Scientist: A tryptophan sits amid charged residues at this site on L-rhamnose mutarotase from Lentisphaera.

The target sequence is: MSEAIYGSTNPKESLDKDSVQRFGSMVELDLEKEAYYRELHANVWEGVQAKIHECNIRNYNIFVAPINGKKYLFSFFEYVGTDLEADMGKFPQDEETLRWWKETDPCQKRVEGTPDGEQWLGLERVFYQA

The starting minibinder is: GRDLLELIKERGLVASQRALYMAAFMVKEELERLRGEGSVEEVVEEVVRKFYDKYFPKVPFERVKEVILEHFN

The two are predicted to dock like this:
């Protein structure tokens, strides 16, 4: 792994000047379950959307990339709250979120380097411009 | 049983919290399917085994099982 290189458009601070934190993540998409995954995310359950909003997540995106005969999901979102740990901890305590993950987790394959207990690999940001 | 978040914090497993809640949810659903007639310990062991290699490989199996089992006892 290369060491991080910080500068004006890749600051070391995690909180950006607009008081927002920005997160990218990735996971492999199981090709056998791609159609179901796409259907789920075209019509995300209202309770799941509400929890995401309640937890101060905004501008949440998931992208699909075909790479070497496989497909990968890349996500991005903005966190606009003031207590990231507390807000992220609300998701596993929400039953509708657990029902949602029961449907979406099997559509995904964890990639190398994903921490124990996590589904998505957090990605290192190397560039930011407001 | 004991509160799951309390157990997770006491046992130093906050980093595995997502997977522990998923396992507990799967146990809850299986116990409901069995209408209270199944062995709690057997259901917990079965569910934890499904999750263990994928999500908890650096935590001893019995430690994961104990956390979930204490929640449902």
């Amino acid at each position: 792994m290369s060491e991080a290189i910080y500068g004006s458009t890749n600051p070391k601070e995690s909180l950006d000047k607009d008081s927002v934190q920005r997160f990218g993540s990735m996971v492999e998409l199981d090709l056998e379950k791609e159609a179901y995954y796409r259907e789920l995310h075209a019509n995300v359950w209202e309770g799941v959307q509400a929890k995401i909003h309640e937890c101060n997540i905004r501008n949440y995106n998931i992208f699909v990339a075909p790479i070497n005969g496989k497909k990968y999901l890349f996500s991005f979102f903005e966190y606009v709250g003031t207590d990231l740990e507390a807000d992220m901890g609300k998701f596993p305590q929400d039953e509708e979120t657990l029902r949602w993950w029961k449907e979406t987790d099997p559509c995904q394959k964890r990639v190398e380097g994903t921490p124990d207990g996590e589904q998505w690999l957090g990605l290192e940001r190397v560039f930011y411009q407001a | 049983g004991r509160d799951l978040l309390e157990l997770i914090k006491e046992r130093g497993l906050v980093a595995s919290q997502r997977a522990l809640y998923m396992a507990a949810f799967m146990v809850k659903e299986e116990l409901e399917r069995l209408r209270g007639e199944g062995s709690v310990e057997e259901v917990v062991e079965e569910v934890v085994r499904k999750f263990y290699d994928k999500y908890f490989p650096k935590v001893p199996f019995e430690r994961v099982k104990e956390v979930i089992l204490e929640h449902f006892n």

How do they meet?

Colleague: That tryptophan is the target's Trp101. The binder's second helix lies across it and the helical surface from Pro92 to Asp105, while its third helix and nearby loops meet the target loop carrying Arg110, Asp116, Gly117 and Gln119. All these structures and outcomes are model predictions, untested by experiment.

Scientist: Binder Ser16, in a loop, grazes the target's Asp116 and Gly117, and Gln17, in the second helix, rests on Pro92. Would serine 16 to tyrosine with glutamine 17 to threonine make the binder better?

Colleague: Probably not; it looks worse. Tyr16 settles against Asp116 and Gly117, and Thr17 keeps Pro92, but binder Arg18, Met22 and Phe25 each lose a contact. The helix may sit less snugly, though neither mutation can be singled out.

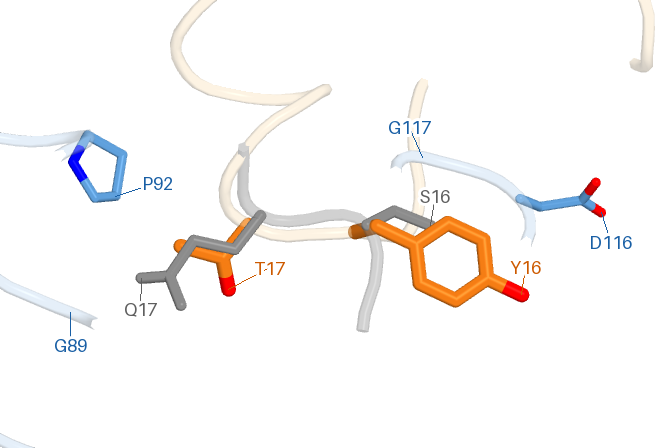
Serine 16 to tyrosine and glutamine 17 to threonine near target Pro92, Asp116 and Gly117, with old side chains gray, new ones orange and target residues blue. Dashes in these pictures mark polar contacts in a single prediction; the description keeps to bonds found in a majority of the models.

Scientist: Phe51, in the binder's third helix, has no lasting target contact. Is phenylalanine 51 to arginine harmful or helpful to the complex?

Colleague: Helpful, the predictions say, so this becomes the parent sequence for further mutants. Arg51 makes no lasting contact either, and the interface doesn't explain the gain.

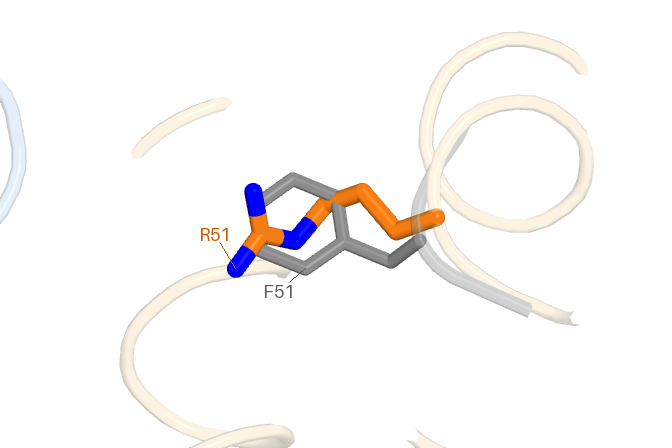
Phenylalanine 51 to arginine, with no target residue close enough to show.

Scientist: Binder Arg18 lies against Trp101 and forms a salt bridge with Asp105. Lys54, in the third helix, touches the target's Arg110 and hydrogen-bonds to it through the backbone. Gain, loss or no change from arginine 18 to tryptophan with lysine 54 to tryptophan?

Colleague: A large predicted loss, with no reliable binding arrangement. Tryptophan cannot replace the salt bridge, and two bulky rings may be hard to fit.

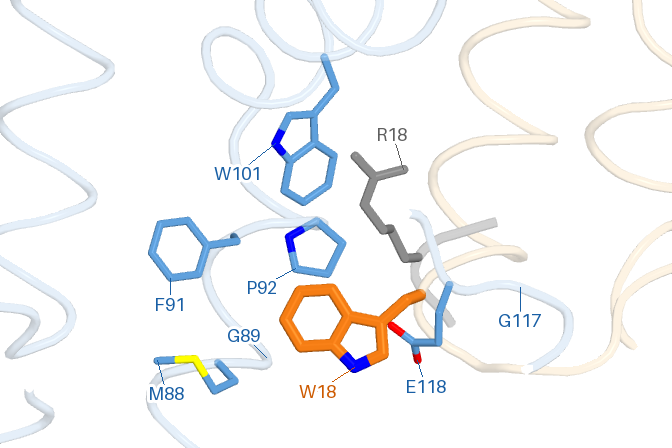
Arginine 18 to tryptophan, with target Phe91, Pro92, Trp101 and Gly117.

Scientist: Binder Gln17 touches Pro92, and Pro57, in a loop, touches Asp116. Would glutamine 17 to glutamate with proline 57 to serine improve things?

Colleague: Probably not; it looks worse. Glu17 only brushes Pro92 and Ser57 leaves the target. Binder Ser16 gains a hydrogen bond to Gly117, but that apparently doesn't offset two loosened contacts.

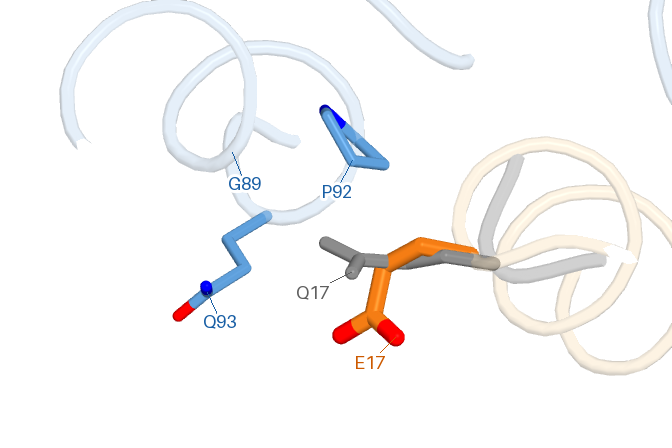
Glutamine 17 to glutamate beside target Gly89, Pro92 and Gln93.

Scientist: Binder Tyr55, in the third helix, lies against Arg110 and Gly117, hydrogen-bonds to Gln119 and pairs backbones with Gly117. Is tyrosine 55 to histidine, with proline 57 to lysine beside Asp116, harmful or helpful?

Colleague: Harmful, as modelled, although Lys57 gains a backbone hydrogen bond to Asp116. His55 keeps only the backbone pairing, so its smaller ring may not span that loop.

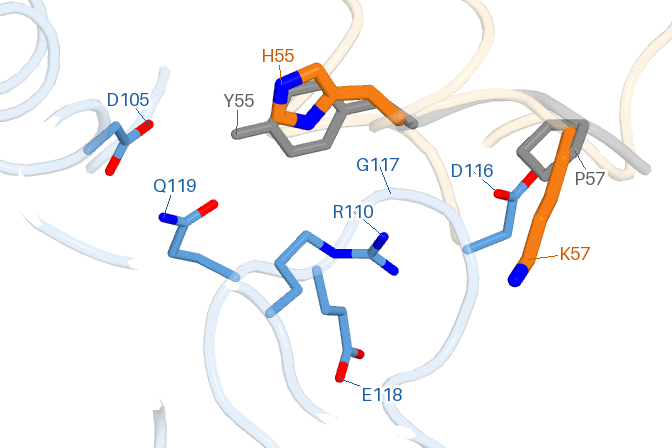
Tyrosine 55 to histidine and proline 57 to lysine, with target Arg110, Asp116, Gly117 and Gln119.

Scientist: Binder Ser16 now has no persistent contact, and Met26, in the second helix, just reaches the target's Lys102. Gain, loss or no change from serine 16 to tyrosine with methionine 26 to phenylalanine?

Colleague: A predicted gain, and both enter the parent sequence. Tyr16 covers Asp116 and Gly117, while Phe26 and binder Phe25 close on Lys102, though a few other contacts drop away. Rings suit both lysine's long hydrocarbon stem and glycine's exposed backbone, so either mutation could contribute.

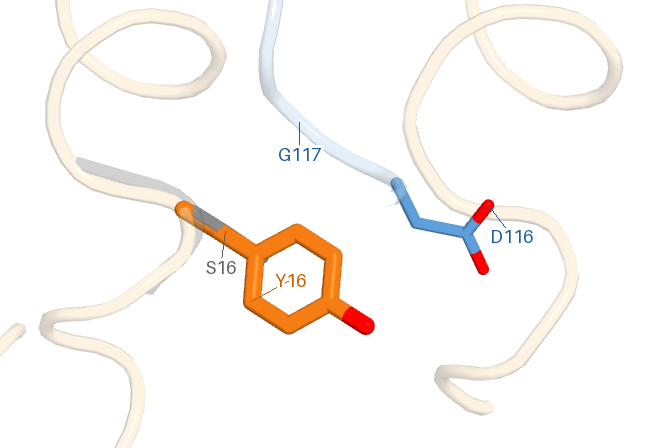
Serine 16 to tyrosine beside target Asp116 and Gly117.

Scientist: Binder Lys54 still holds Arg110, and Lys58, in the loop, leans on Asp116. Would lysine 54 to tyrosine with lysine 58 to tyrosine make a better binder?

Colleague: Probably not; the prediction is worse. Tyr58 stays on Asp116, but Tyr54 loses Arg110 and only skims Asp105 and Pro106. Binder Tyr55 loses Arg110 and its backbone pairing with Gly117, suggesting this whole edge shifts.

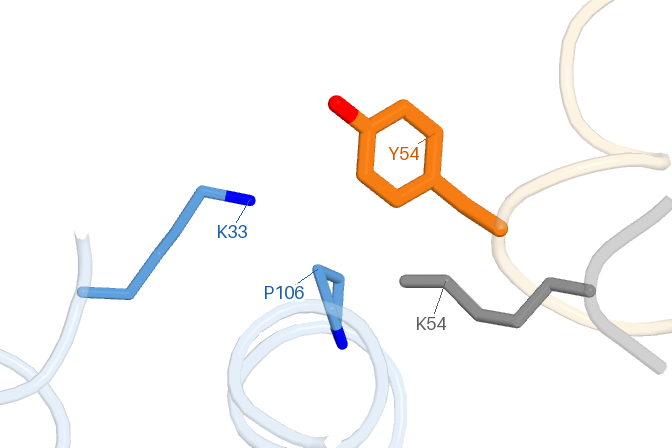
Lysine 54 to tyrosine near target Lys33 and Pro106, with the old binder laid onto the new pose.

Scientist: Binder Gln17 now hydrogen-bonds to the backbone of the target's Gly89 besides touching Pro92, and Pro57 rests on Asp116. Is glutamine 17 to threonine with proline 57 to lysine harmful or helpful?

Colleague: Helpful in the model, and both join the parent sequence. Thr17 keeps only Pro92, but Asp116 gains hydrogen bonds with Tyr16 and the backbones of Lys57 and Lys58. Removing proline may free the loop to fit that aspartate. Each mutation also appears in an earlier losing pair, so context matters.

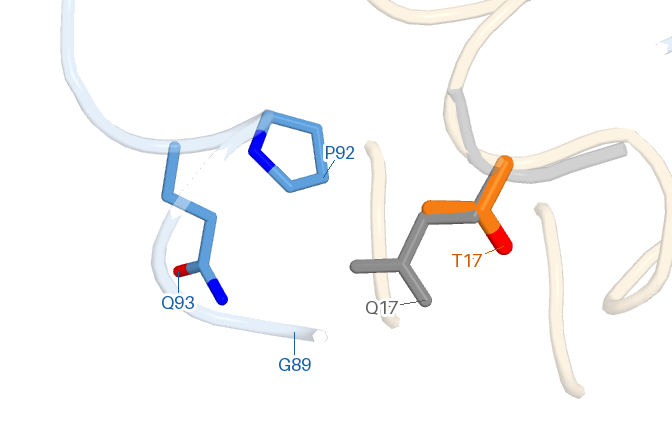
Glutamine 17 to threonine beside target Gly89, Pro92 and Gln93.

Scientist: Binder Tyr16 covers Asp116 and Gly117 and hydrogen-bonds to the aspartate. Gain, loss or no change from tyrosine 16 to serine?

Colleague: A predicted loss. Ser16 scarcely reaches Gly117 and loses Asp116. This lone mutation shows that tyrosine contributes in this parent sequence, probably by holding a hydroxyl out on a broad ring.

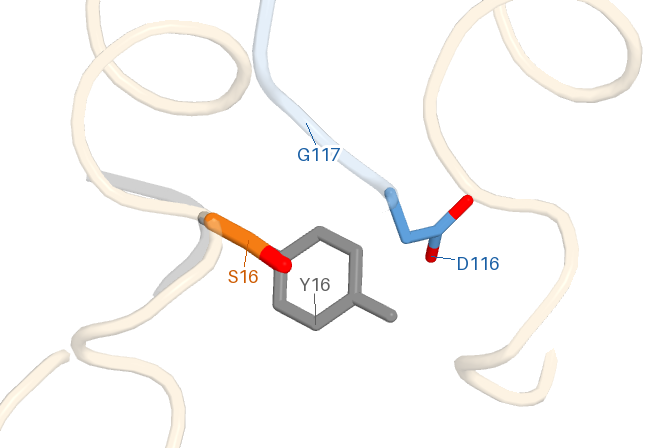
Tyrosine 16 to serine beside target Asp116 and Gly117.

Scientist: Binder Arg18 touches Trp101 and Gln119 and pairs with Asp105, while Lys57 bonds to Asp116. Would arginine 18 to leucine with lysine 57 to methionine be an improvement?

Colleague: Probably not; it looks far worse, and the model finds no convincing placement. Both mutations remove positive charge facing target aspartates. Lys57 bonds through its backbone, which methionine shares, so I suspect Arg18 more.

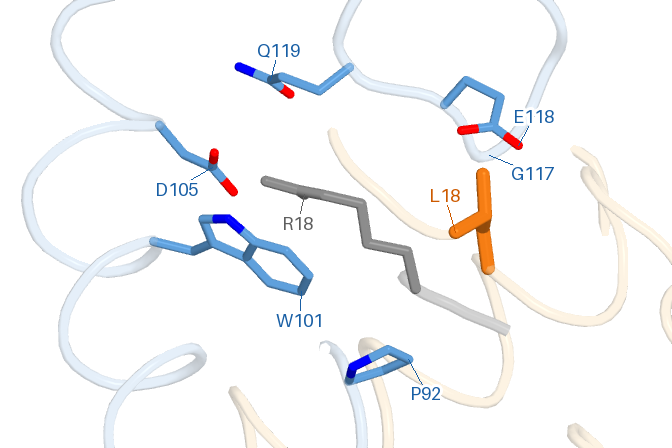
Arginine 18 to leucine near target Trp101, Asp105 and Gln119, with the mutant laid onto the earlier design's pose.

Scientist: In the binder's second helix, Ala19 sits against Gly117, and Tyr21 against Pro92 and Gln93. Is alanine 19 to glutamate with tyrosine 21 to lysine harmful or helpful?

Colleague: Very harmful, by prediction. Both keep those neighbours, but Glu19 brings negative charge near the target's Asp105, likely causing repulsion. Lysine may also cover Pro92 less well than a ring does.

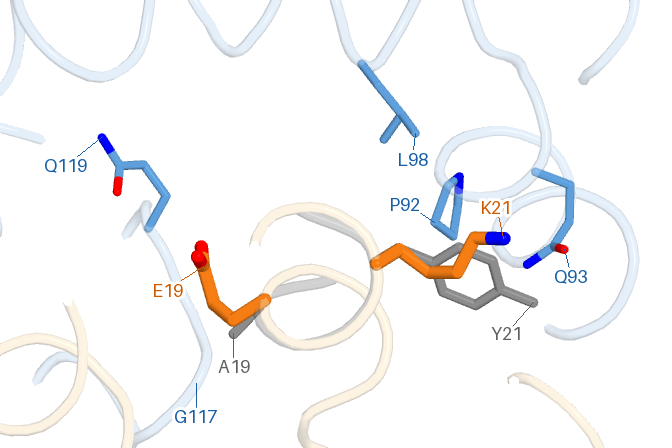
Tyrosine 21 to lysine and alanine 19 to glutamate, with target Pro92, Gln93 and Gly117.

Scientist: Binder Met22 nestles among Leu98, Trp101 and Lys102, a turn from Arg18 and its salt bridge. Gain, loss or no change from arginine 18 to leucine with methionine 22 to isoleucine?

Colleague: A large predicted loss. Each new residue touches only Trp101, and binder Thr17 and Phe25 lose contacts too. Branched isoleucine probably lacks methionine's flexible reach. Every mutant replacing Arg18 fares far worse, though each carries a second mutation.

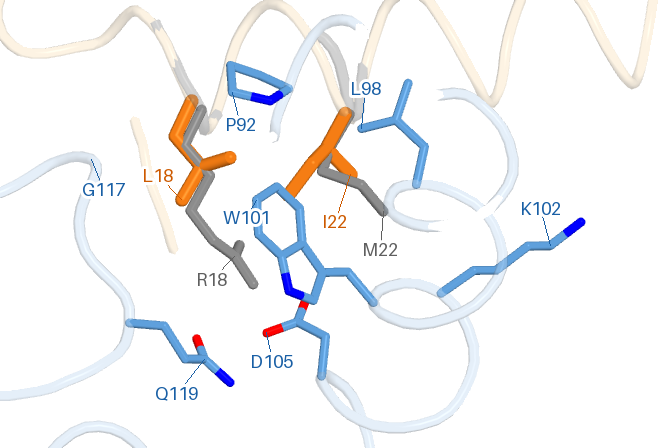
Arginine 18 to leucine and methionine 22 to isoleucine, with target Leu98, Trp101, Lys102 and Asp105.

Scientist: Binder Tyr16 holds Asp116 and Gly117, and Lys54 has its backbone bond to Arg110. Would tyrosine 16 to asparagine with lysine 54 to arginine make the binder better?

Colleague: Probably not; it looks far worse. Asn16 bonds to Gly117 but loses Asp116, and Arg54 trades Arg110 for a salt bridge with Asp105. More salt bridges form elsewhere, yet binder Met22 and Phe25 come off Lys102. The new charge pairs apparently cannot replace the close fit.

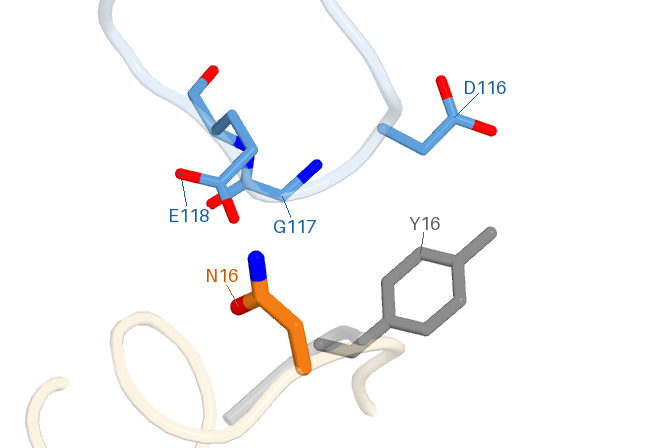
Tyrosine 16 to asparagine beside target Asp116, Gly117 and Glu118.

Scientist: Binder Ala15, in a loop, skims Asp116, Gly117 and Glu118, while Glu46, in the third helix, has no regular target contact. Is alanine 15 to lysine with glutamate 46 to alanine harmful or helpful?

Colleague: Neither; roughly neutral in the model, so the parent sequence stands. Lys15 forms no salt bridge with those acidic neighbours, and Ala46 stays clear of the target.

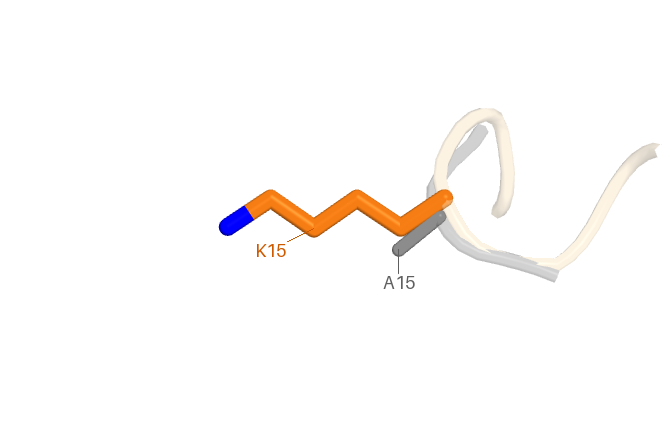
Alanine 15 to lysine, with no target residue close enough to show.

Scientist: Gain, loss or no change from alanine 15 to glycine, beside that same target loop?

Colleague: No real change is predicted. Gly15 makes the same glancing contacts, so alanine's methyl group seems dispensable.

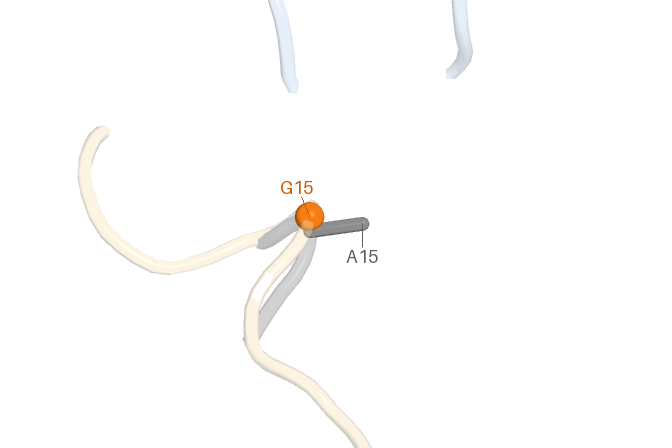
Alanine 15 to glycine, with no target residue near enough to draw.

Scientist: Would alanine 15 to histidine make more of those faint contacts?

Colleague: Probably not; the binder looks about as good as before. His15 also just skirts the loop, suggesting this position is too peripheral to matter much.

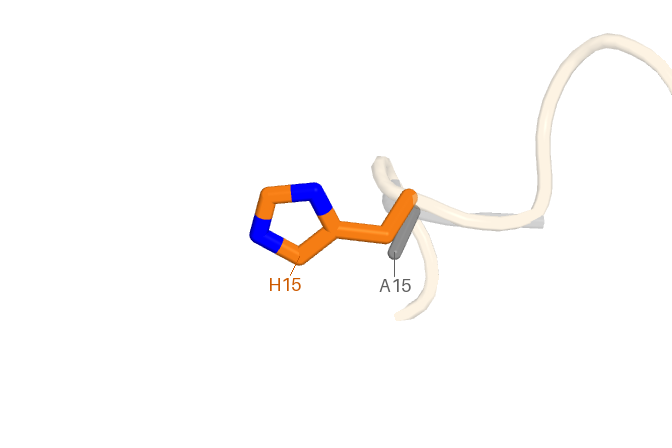
Alanine 15 to histidine, with no target residue close enough to appear.

Scientist: Arg63, in the binder's fourth helix, has no sustained target contact. Is arginine 63 to isoleucine harmful or helpful?

Colleague: Neither, by prediction, and it isn't kept. Ile63 also stays off the interface, which probably explains the indifference.

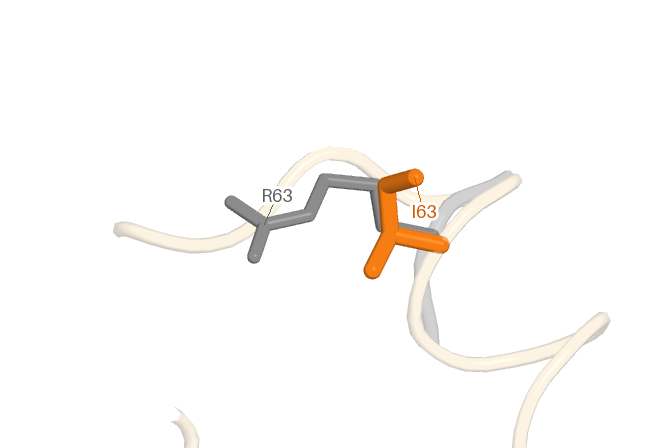
Arginine 63 to isoleucine, with no target residue near enough to show.

Scientist: Which design is best overall?

Colleague: The parent sequence carrying Tyr16, Thr17, Phe26, Arg51 and Lys57. It is predicted to be far better than the start, with a confidently modelled interface.

Its sequence is: GRDLLELIKERGLVAYTRALYMAAFFVKEELERLRGEGSVEEVVEEVVRKRYDKYFKKVPFERVKEVILEHFN

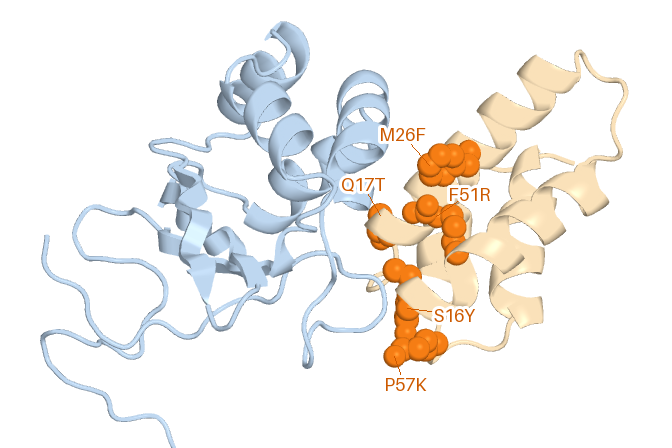
The whole final complex, with the target pale blue, the binder pale orange and side chains that differ from the start as orange spheres.

Scientist: So what does this target want from a binder?

Colleague: On the target's helical surface, the predictions favor binder Arg18 against Trp101 and Asp105, flexible Met22 among Leu98, Trp101 and Lys102, and aromatic rings at 21, 25 and 26 covering Pro92 and the stems of Arg99 and Lys102. Binder Lys28 and Glu29 pair with Glu95 and Lys102, though no mutant probes them.

On the target's loop, they favor tyrosines at binder positions 16 and 55, a small residue at 19, and lysines at 54, 57 and 58, whose backbones bond to Arg110 and Asp116. Positions 15, 46 and 63 look tolerant, and the benefit of Arg51 remains unexplained.

Mostly from paired mutations, the predictions argue against replacing Arg18, putting negative charge near Asp105, shrinking either loop-facing tyrosine, adding bulky rings at 54, or trading close packing for extra salt bridges.